Interviewer: A tryptophan stands out in a largely helical patch on the target, a type VI secretion protein from Erwiniaceae. The target sequence is MKKFLMLFALTLSPAALAITPPVPDSFKQPQIFSNWLLNRCAGKASTDKAFTNDAFKSASAWLEVSHLPVEAFSDGDKLINAYLKMNLTGSVTGNFNMMKCTLLSQSQDAEALYNKYKK

The binder is a nanobody, numbered sequentially along its chain, and it starts as QVQLVETGGGLVQPGGSLKLSCAASGSTIRNLLMGWYRQAPGKQRELVATMTLSGSAKSEDSVKGRFTISRDNAKNTVYLQMNSLKPEDTAVYYCNAFDAASPKGEYWGQGTQVTVSS

Here is the predicted structure of the unmutated complex.
């Protein structure tokens, strides 16, 4: 009597890199504001509705853990608009809106705005 | 466009209570970062309480334990329950919103007067 034992081969998914994403609430308040500026700026720069919705929701997640008052985000939108209107020059043609958003999020202008409202 | 309308202000004796309402139109309140501000005569406007997008309430230290912000999504309305009122709470109370779901930003209501006096 032959019993064929069929071993269930568990097809494991390809081993992914082990990741330990940081928790948004673990960031320092200045970095939380910079991250909000980056995501908010990306959403304001895009004309793609799905991307804009995701970017605004991502920014809202950073806003949720911010200690800043509402005025900081209102002034933040004004600063974003100023950065998106500037002209970047280079050898490649394009609007470079994501570069503008990155520059903003790391800027002394962003730091000054944070310090204006941090209390 | 978002519009905010405050109601529920009035005259109340020290130790009394009031409940302010802020009805929003033009956007769902789930997309609004909302807060209550107040401005007493000769003073700068100050934040009193905030309601996050997820519905978490935060009250400022000056009113902590006495004032509670809440919301009713079905009525698209935010409330400020004010208990143990003091003469120093006398001010115009403003509802404020930041529209997190659109590129347009901040909106203010017209304000409602709260007077705490004997």

How do they meet?

Designer: Every structure and binding effect here is inferred by computation, not observed. That tryptophan, target W36, touches F98 in the binder's CDR3, as do target R40, L63, F73, S74 and D77. The binder's CDR2 lies by target S60 and E64, and its CDR1 meets L63 and V70.

Interviewer: What does the CDR2 swap S56P do?

Designer: Predicted affinity falls. Binder S56 has no consistent contact with the target, yet the proline mutant has no reliable pose. Lost contacts cannot explain that, though proline may restrict the loop's backbone.

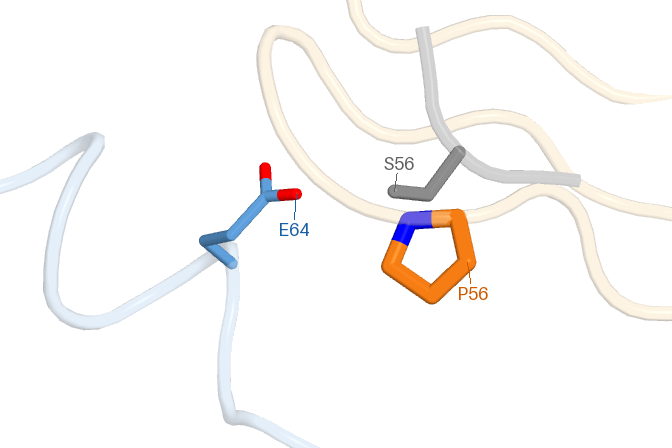
S56P near target E64, with the mutant overlaid on the earlier pose, the old side chain gray, the new one orange and target residues blue. Here and below, any dashes link polar atoms that lie close in one sampled model; the text counts only contacts that most of the models share.

Interviewer: And F98W, in CDR3?

Designer: It scores below the starting design. Phenylalanine lies among the target side chains around W36 and F73, whereas the tryptophan mutant cannot be placed with confidence. The larger ring may not fit.

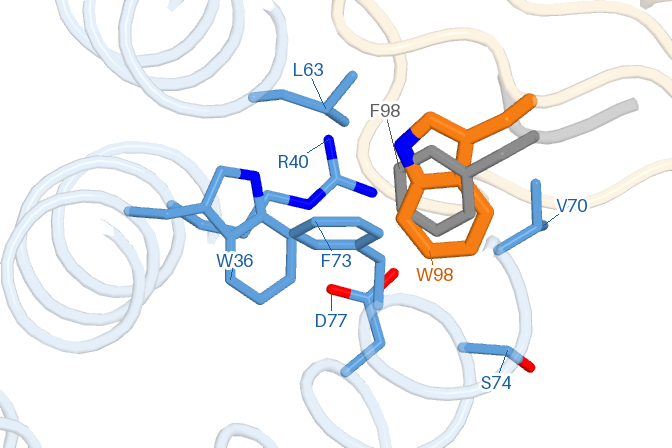
F98W with target W36, R40, L63, V70, F73, S74 and D77.

Interviewer: How does L53M fare in CDR2?

Designer: The calculation favors it, making it the best design so far. Leucine rests on target S60, while methionine lies against L63 and E64. Its longer, unbranched chain plausibly reaches the nonpolar parts of both. Binder L47 also picks up target P69, although hydrogen bonds from binder Y37 to target E71 and from the binder's P103 backbone to target K44 drop out.

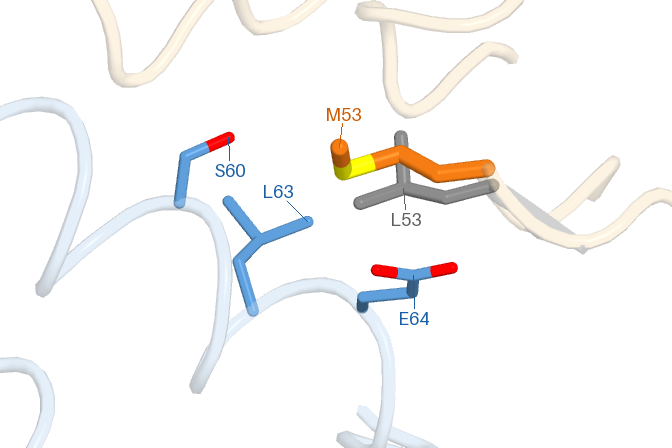
L53M with target S60, L63 and E64, the old binder overlaid on the new pose.

Interviewer: With M53 in place, what about F98N?

Designer: Predicted affinity falls sharply. The ring here touches target W36, R40, V70, F73, S74 and D77, and with asparagine no dependable pose emerges. A small amide is probably a poor substitute for that broad nonpolar surface.

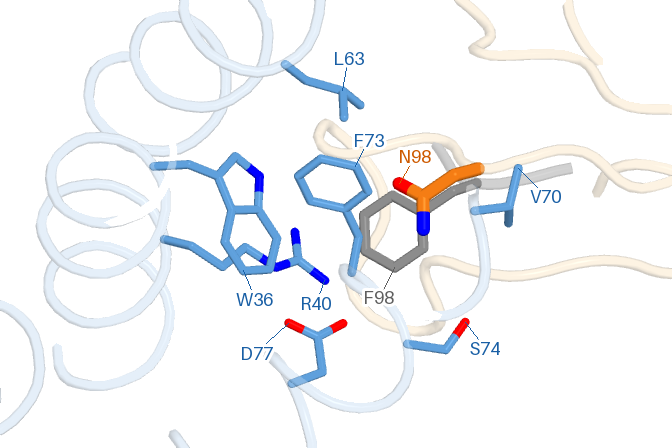
F98N with target W36, R40, L63, V70, F73, S74 and D77.

Interviewer: Then F98K, which is longer and charged?

Designer: It scores far below the best design so far, and its pose is uncertain too. Lysine could in principle pair with target D77, but a thin, charged chain seems unable to replace a ring beside W36 and F73.

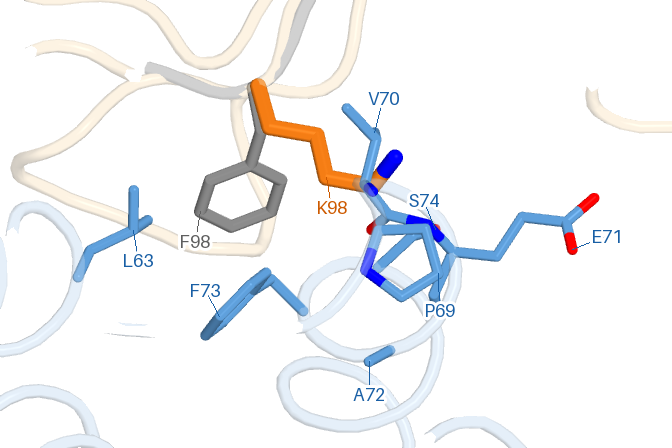
F98K near target L63, V70, F73 and S74, with the mutant overlaid on the earlier pose.

Interviewer: What happens with M53N?

Designer: The calculation strongly disfavors it. Methionine covers target L63 and E64, while the asparagine mutant has no trustworthy placement. The shorter, polar side chain presumably cannot supply the same packing.

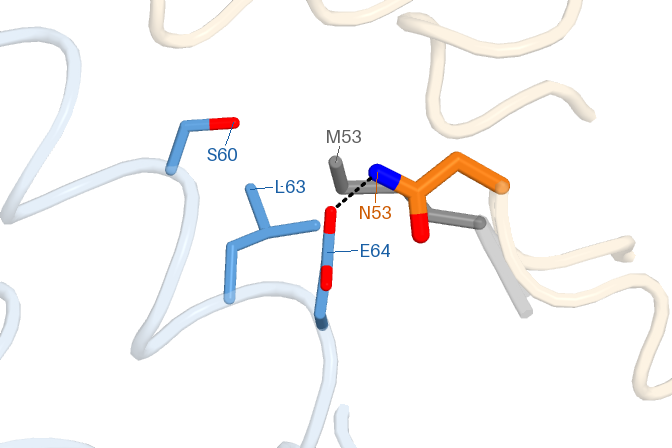
M53N with target S60, L63 and E64.

Interviewer: And T52Y, one position earlier?

Designer: Predicted affinity rises sharply, and this becomes the best design so far. Binder T52 hydrogen-bonds to target E64 in the starting design, but has no stable partner once M53 is present. Tyrosine reaches a target loop, lying against H67 and hydrogen-bonding to its backbone, so the gain plausibly comes from putting an idle position to use. A salt bridge also appears between binder E60 and target K119.

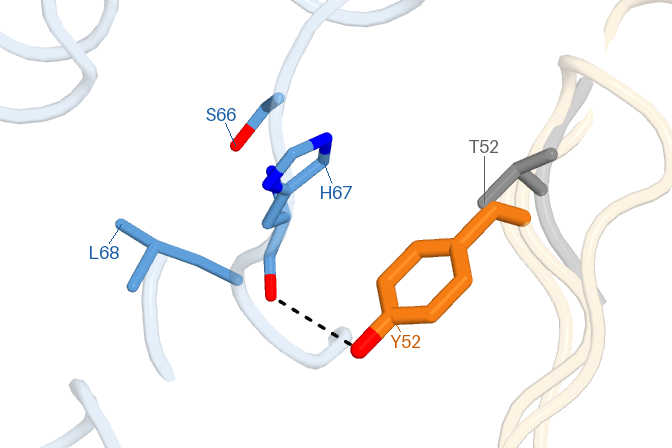
T52Y with target S66, H67 and L68.

Interviewer: On the design with Y52 and M53, what does M53R give?

Designer: A large fall in predicted affinity. Arginine keeps methionine's contacts with target L63 and E64, adds a salt bridge to E64, and hydrogen-bonds to both the side chain and backbone of S60. However, binder A100 loses target A59. The new bonds may not repay the cost of drawing a charge out of water, or the longer chain may displace its neighbors.

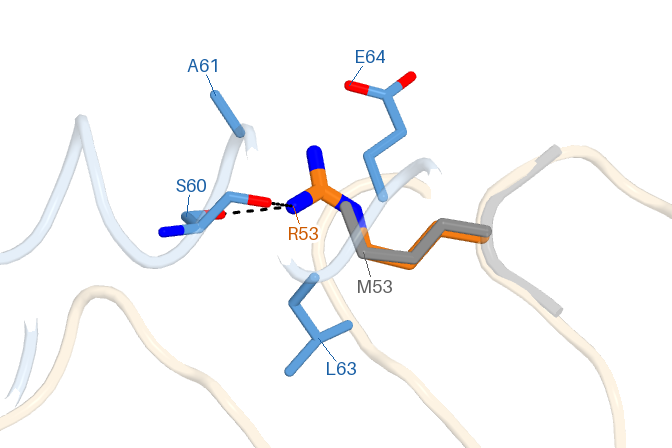
M53R with target S60, A61, L63 and E64.

Interviewer: What about L33A in CDR1?

Designer: That mutant scores far below the best design so far. Leucine spans target L63, P69, V70 and F73, but alanine retains only V70 and F73. Binder T50 takes over from L47 against target P69, and binder E106 leaves V70. Trimming the leucine likely leaves a gap over this hydrophobic patch.

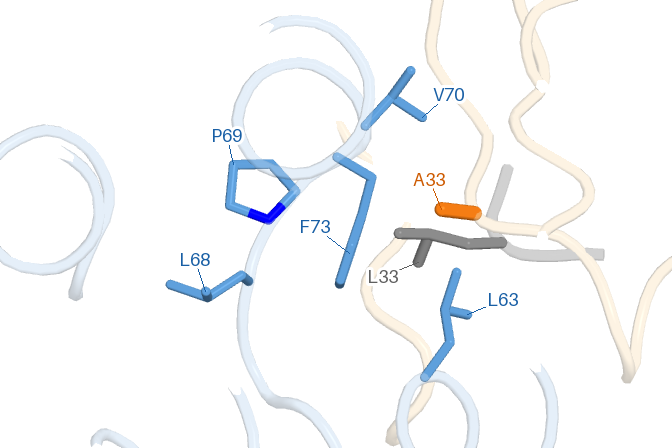
L33A with target L63, L68, P69, V70 and F73.

Interviewer: And nearby, G35K?

Designer: It is heavily disfavored by the calculation. Binder G35 only grazes target V70, and lysine leaves the complex without a convincing pose. A glycine with so little contact may still matter because it leaves room for the target.

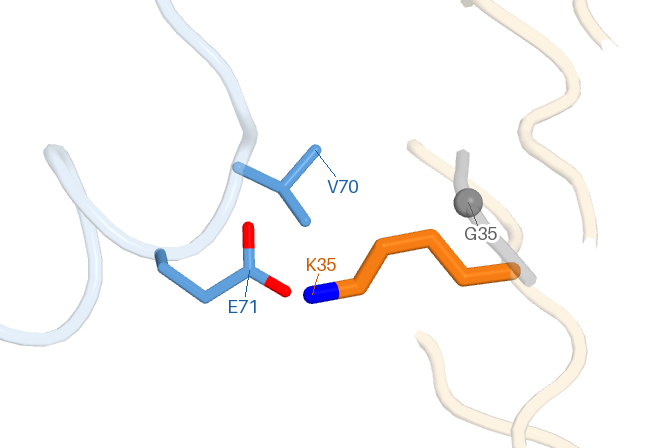
G35K with target V70 and E71.

Interviewer: How does M53S compare?

Designer: Predicted affinity drops steeply. Serine still touches target E64 but loses methionine's contact with L63. Binder F98 now reaches L63 and binder Y37 regains its hydrogen bond to target E71, but apparently neither makes up for the missing nonpolar length.

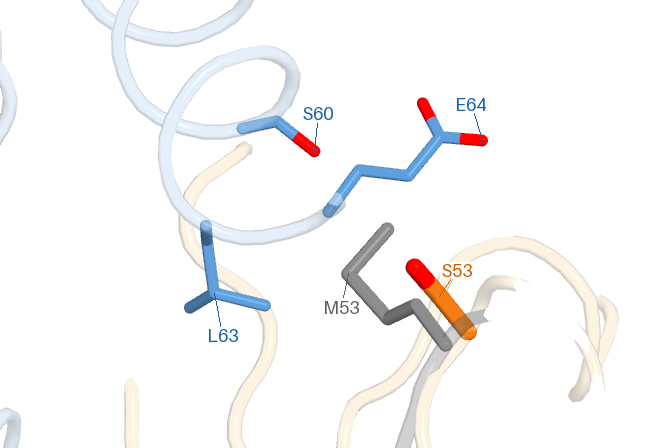
M53S with target S60, L63 and E64.

Interviewer: What if the hydroxyl comes off, with Y52F?

Designer: Predicted affinity is essentially unchanged, and the design keeps tyrosine. Phenylalanine still lies against target H67 but makes no hydrogen bond to its backbone. That suggests the ring supplies most of the benefit at this position.

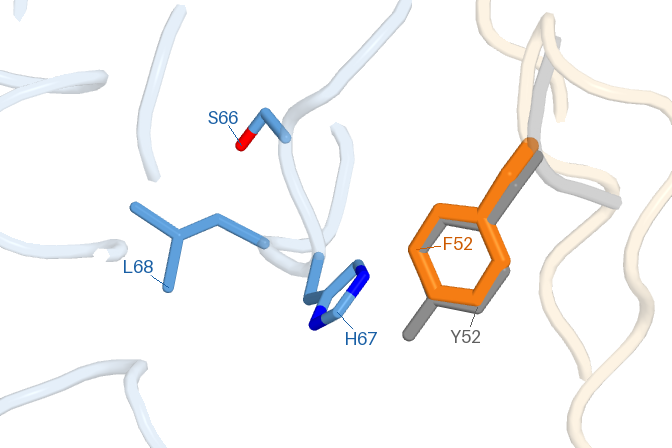
Y52F with target S66, H67 and L68.

Interviewer: What does F98N do now that Y52 is present?

Designer: It again scores far below the best design so far. This time there is a pose, in which asparagine merely brushes target L63, V70, F73 and S74, where phenylalanine sits firmly against W36, V70, F73, S74 and D77. The salt bridge from binder E60 to target K119 goes, as does binder E106's contact with V70. The amide appears to underfill the site.

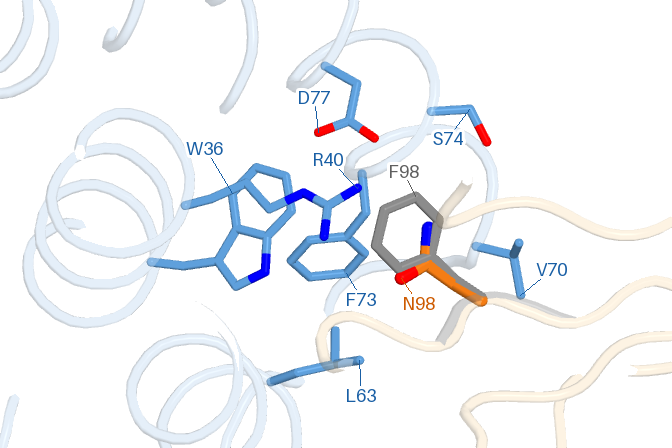
F98N in the Y52 design, with target W36, R40, L63, V70, F73, S74 and D77.

Interviewer: And N96V, at the base of CDR3?

Designer: The calculation favors this swap, and it joins Y52 and M53 in the best design so far. Both asparagine and valine touch target V70, so the likely difference is chemical: a nonpolar partner suits V70 better than an amide does. Binder Y37 also gains a hydrogen bond to the backbone of target E71, while binder E106 comes off V70.

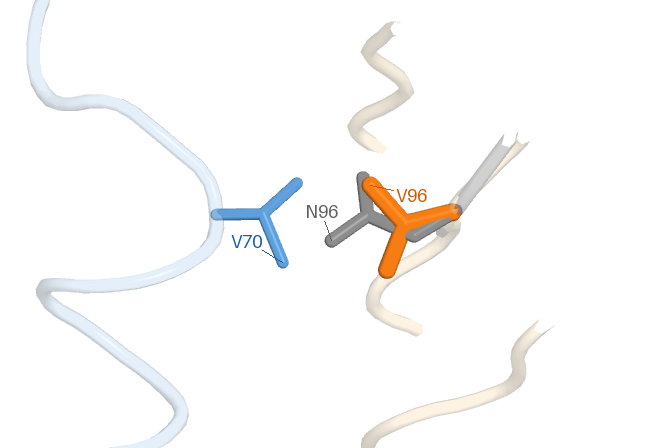
N96V with target V70.

Interviewer: How does Y52F fare alongside V96?

Designer: It scores about level with the best design so far, so tyrosine stays. Once more the ring remains on target H67 and the backbone hydrogen bond disappears, which supports the idea that the hydroxyl is dispensable.

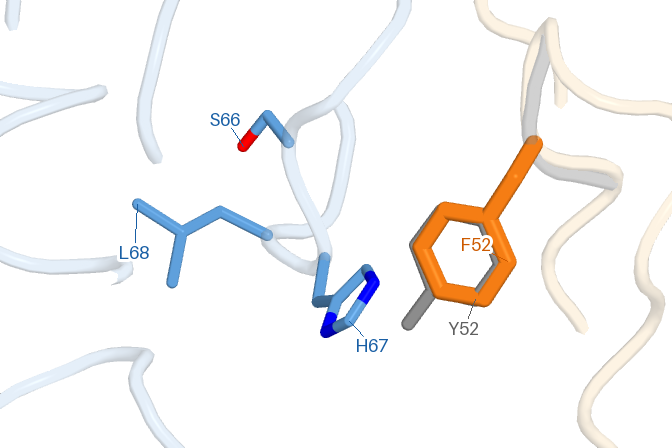
Y52F in the V96 design, with target S66, H67 and L68.

Interviewer: What about a ring next door, with M53Y?

Designer: Predicted affinity falls a long way. Tyrosine touches target L63 and E64 just as methionine does, so its partners alone do not explain the result. Binder F98 gains target L63 and binder E106 presses on S74, but binder A100 loses A59, as it does with arginine at 53. A rigid, bulky ring may shift the fit where methionine can bend.

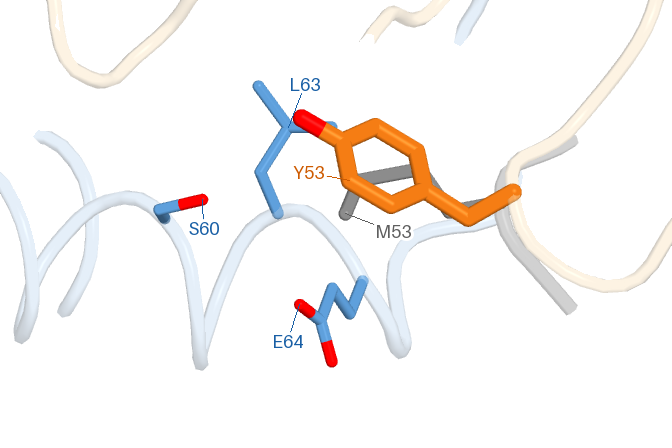
M53Y with target S60, L63 and E64.

Interviewer: And A100V in CDR3?

Designer: This mutant scores below the best design so far. Valine preserves alanine's backbone hydrogen bond to target R40 and its packing on A59, S60 and L63, and also reaches F56. The binder's P103 backbone even regains target K44. These contacts give no clear reason for the loss, though a branched side chain could crowd the helix or strain the loop.

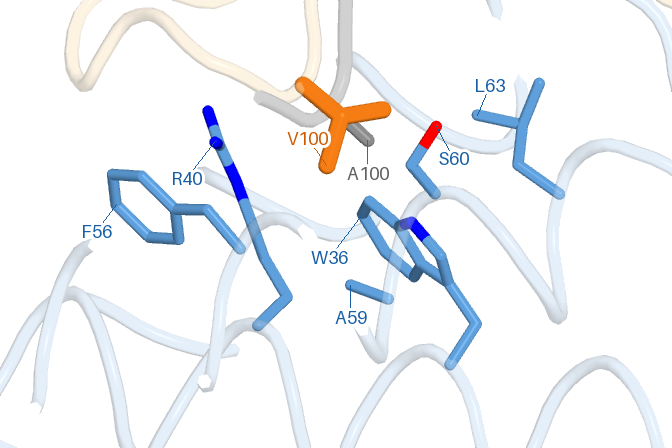
A100V with target W36, R40, F56, A59, S60 and L63.

Interviewer: What does F98W do in the design carrying Y52, M53 and V96?

Designer: The calculation disfavors it by a wide margin. Tryptophan keeps all of phenylalanine's target partners and adds L63. Yet binder Y37 loses its hydrogen bond to the target E71 backbone, and binder A100 loses A59. The extra bulk may push the surrounding interface out of place.

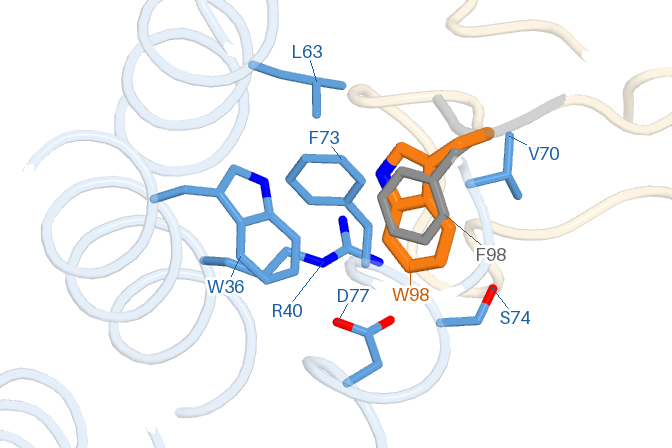
F98W in the V96 design, with target W36, R40, L63, V70, F73, S74 and D77.

Interviewer: And G35Q?

Designer: There is a large drop in predicted affinity. Where glycine hardly meets the target, glutamine packs against P69 and V70 and hydrogen-bonds to the backbones of L68 and V70. But binder Y52 leaves target H67 for E64 and S66, and binder Y37 switches from the backbone of E71 to that of V70. As with lysine, filling this space seems to disturb a better arrangement.

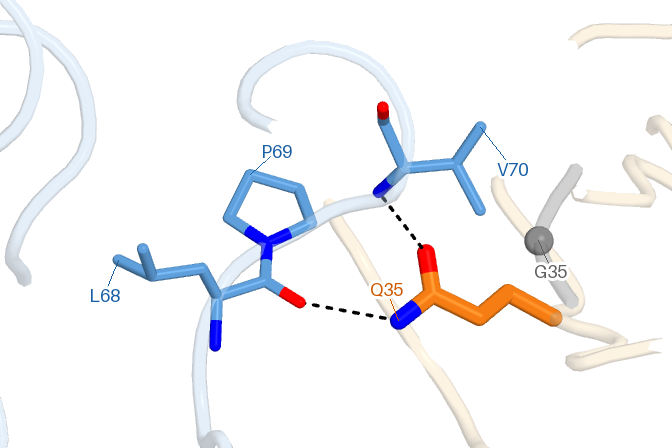
G35Q with target L68, P69 and V70.

Interviewer: Which design comes out best overall?

Designer: The one carrying T52Y, L53M and N96V. It scores far above the start, and its interface is predicted with confidence. Its sequence is QVQLVETGGGLVQPGGSLKLSCAASGSTIRNLLMGWYRQAPGKQRELVATMYMSGSAKSEDSVKGRFTISRDNAKNTVYLQMNSLKPEDTAVYYCVAFDAASPKGEYWGQGTQVTVSS

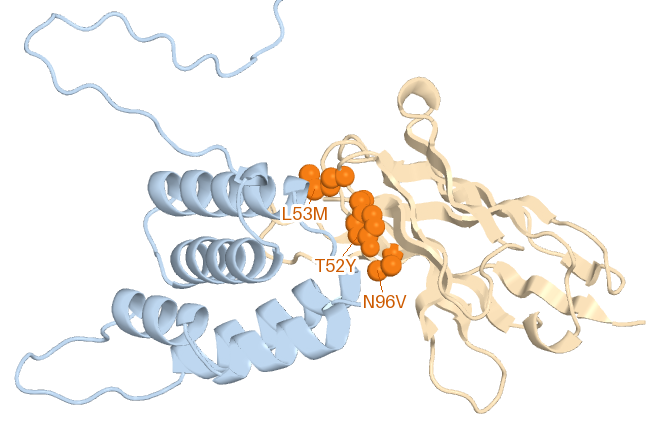
The final complex, with the target pale blue, the binder pale orange and the side chains that differ from the start shown as orange spheres.

Interviewer: What does this target want from a binder?

Designer: The predictions favor closely fitted, mostly nonpolar side chains. Binder 98 does best as phenylalanine, against target W36, V70, F73, S74 and D77. Leucine at binder 33 covers target L63, V70 and F73, and valine at 96 suits V70. Binder 52 calls for an aromatic ring on target H67, with tyrosine and phenylalanine about equal, and 53 for flexible methionine across L63 and E64.

Around that core, the final model has the binder's CDR3 backbone hydrogen-bonding to target R40, and binder Y37 and R45 engaging target E71, though no swap isolates those bonds.

The predictions also favor keeping binder G35 and A100 small. They argue against proline at 56, alanine at 33, and polar, charged or oversized replacements at 53 and 98. Extra contacts are an unreliable guide here, since M53R, G35Q, A100V and F98W all add some while predicted affinity falls.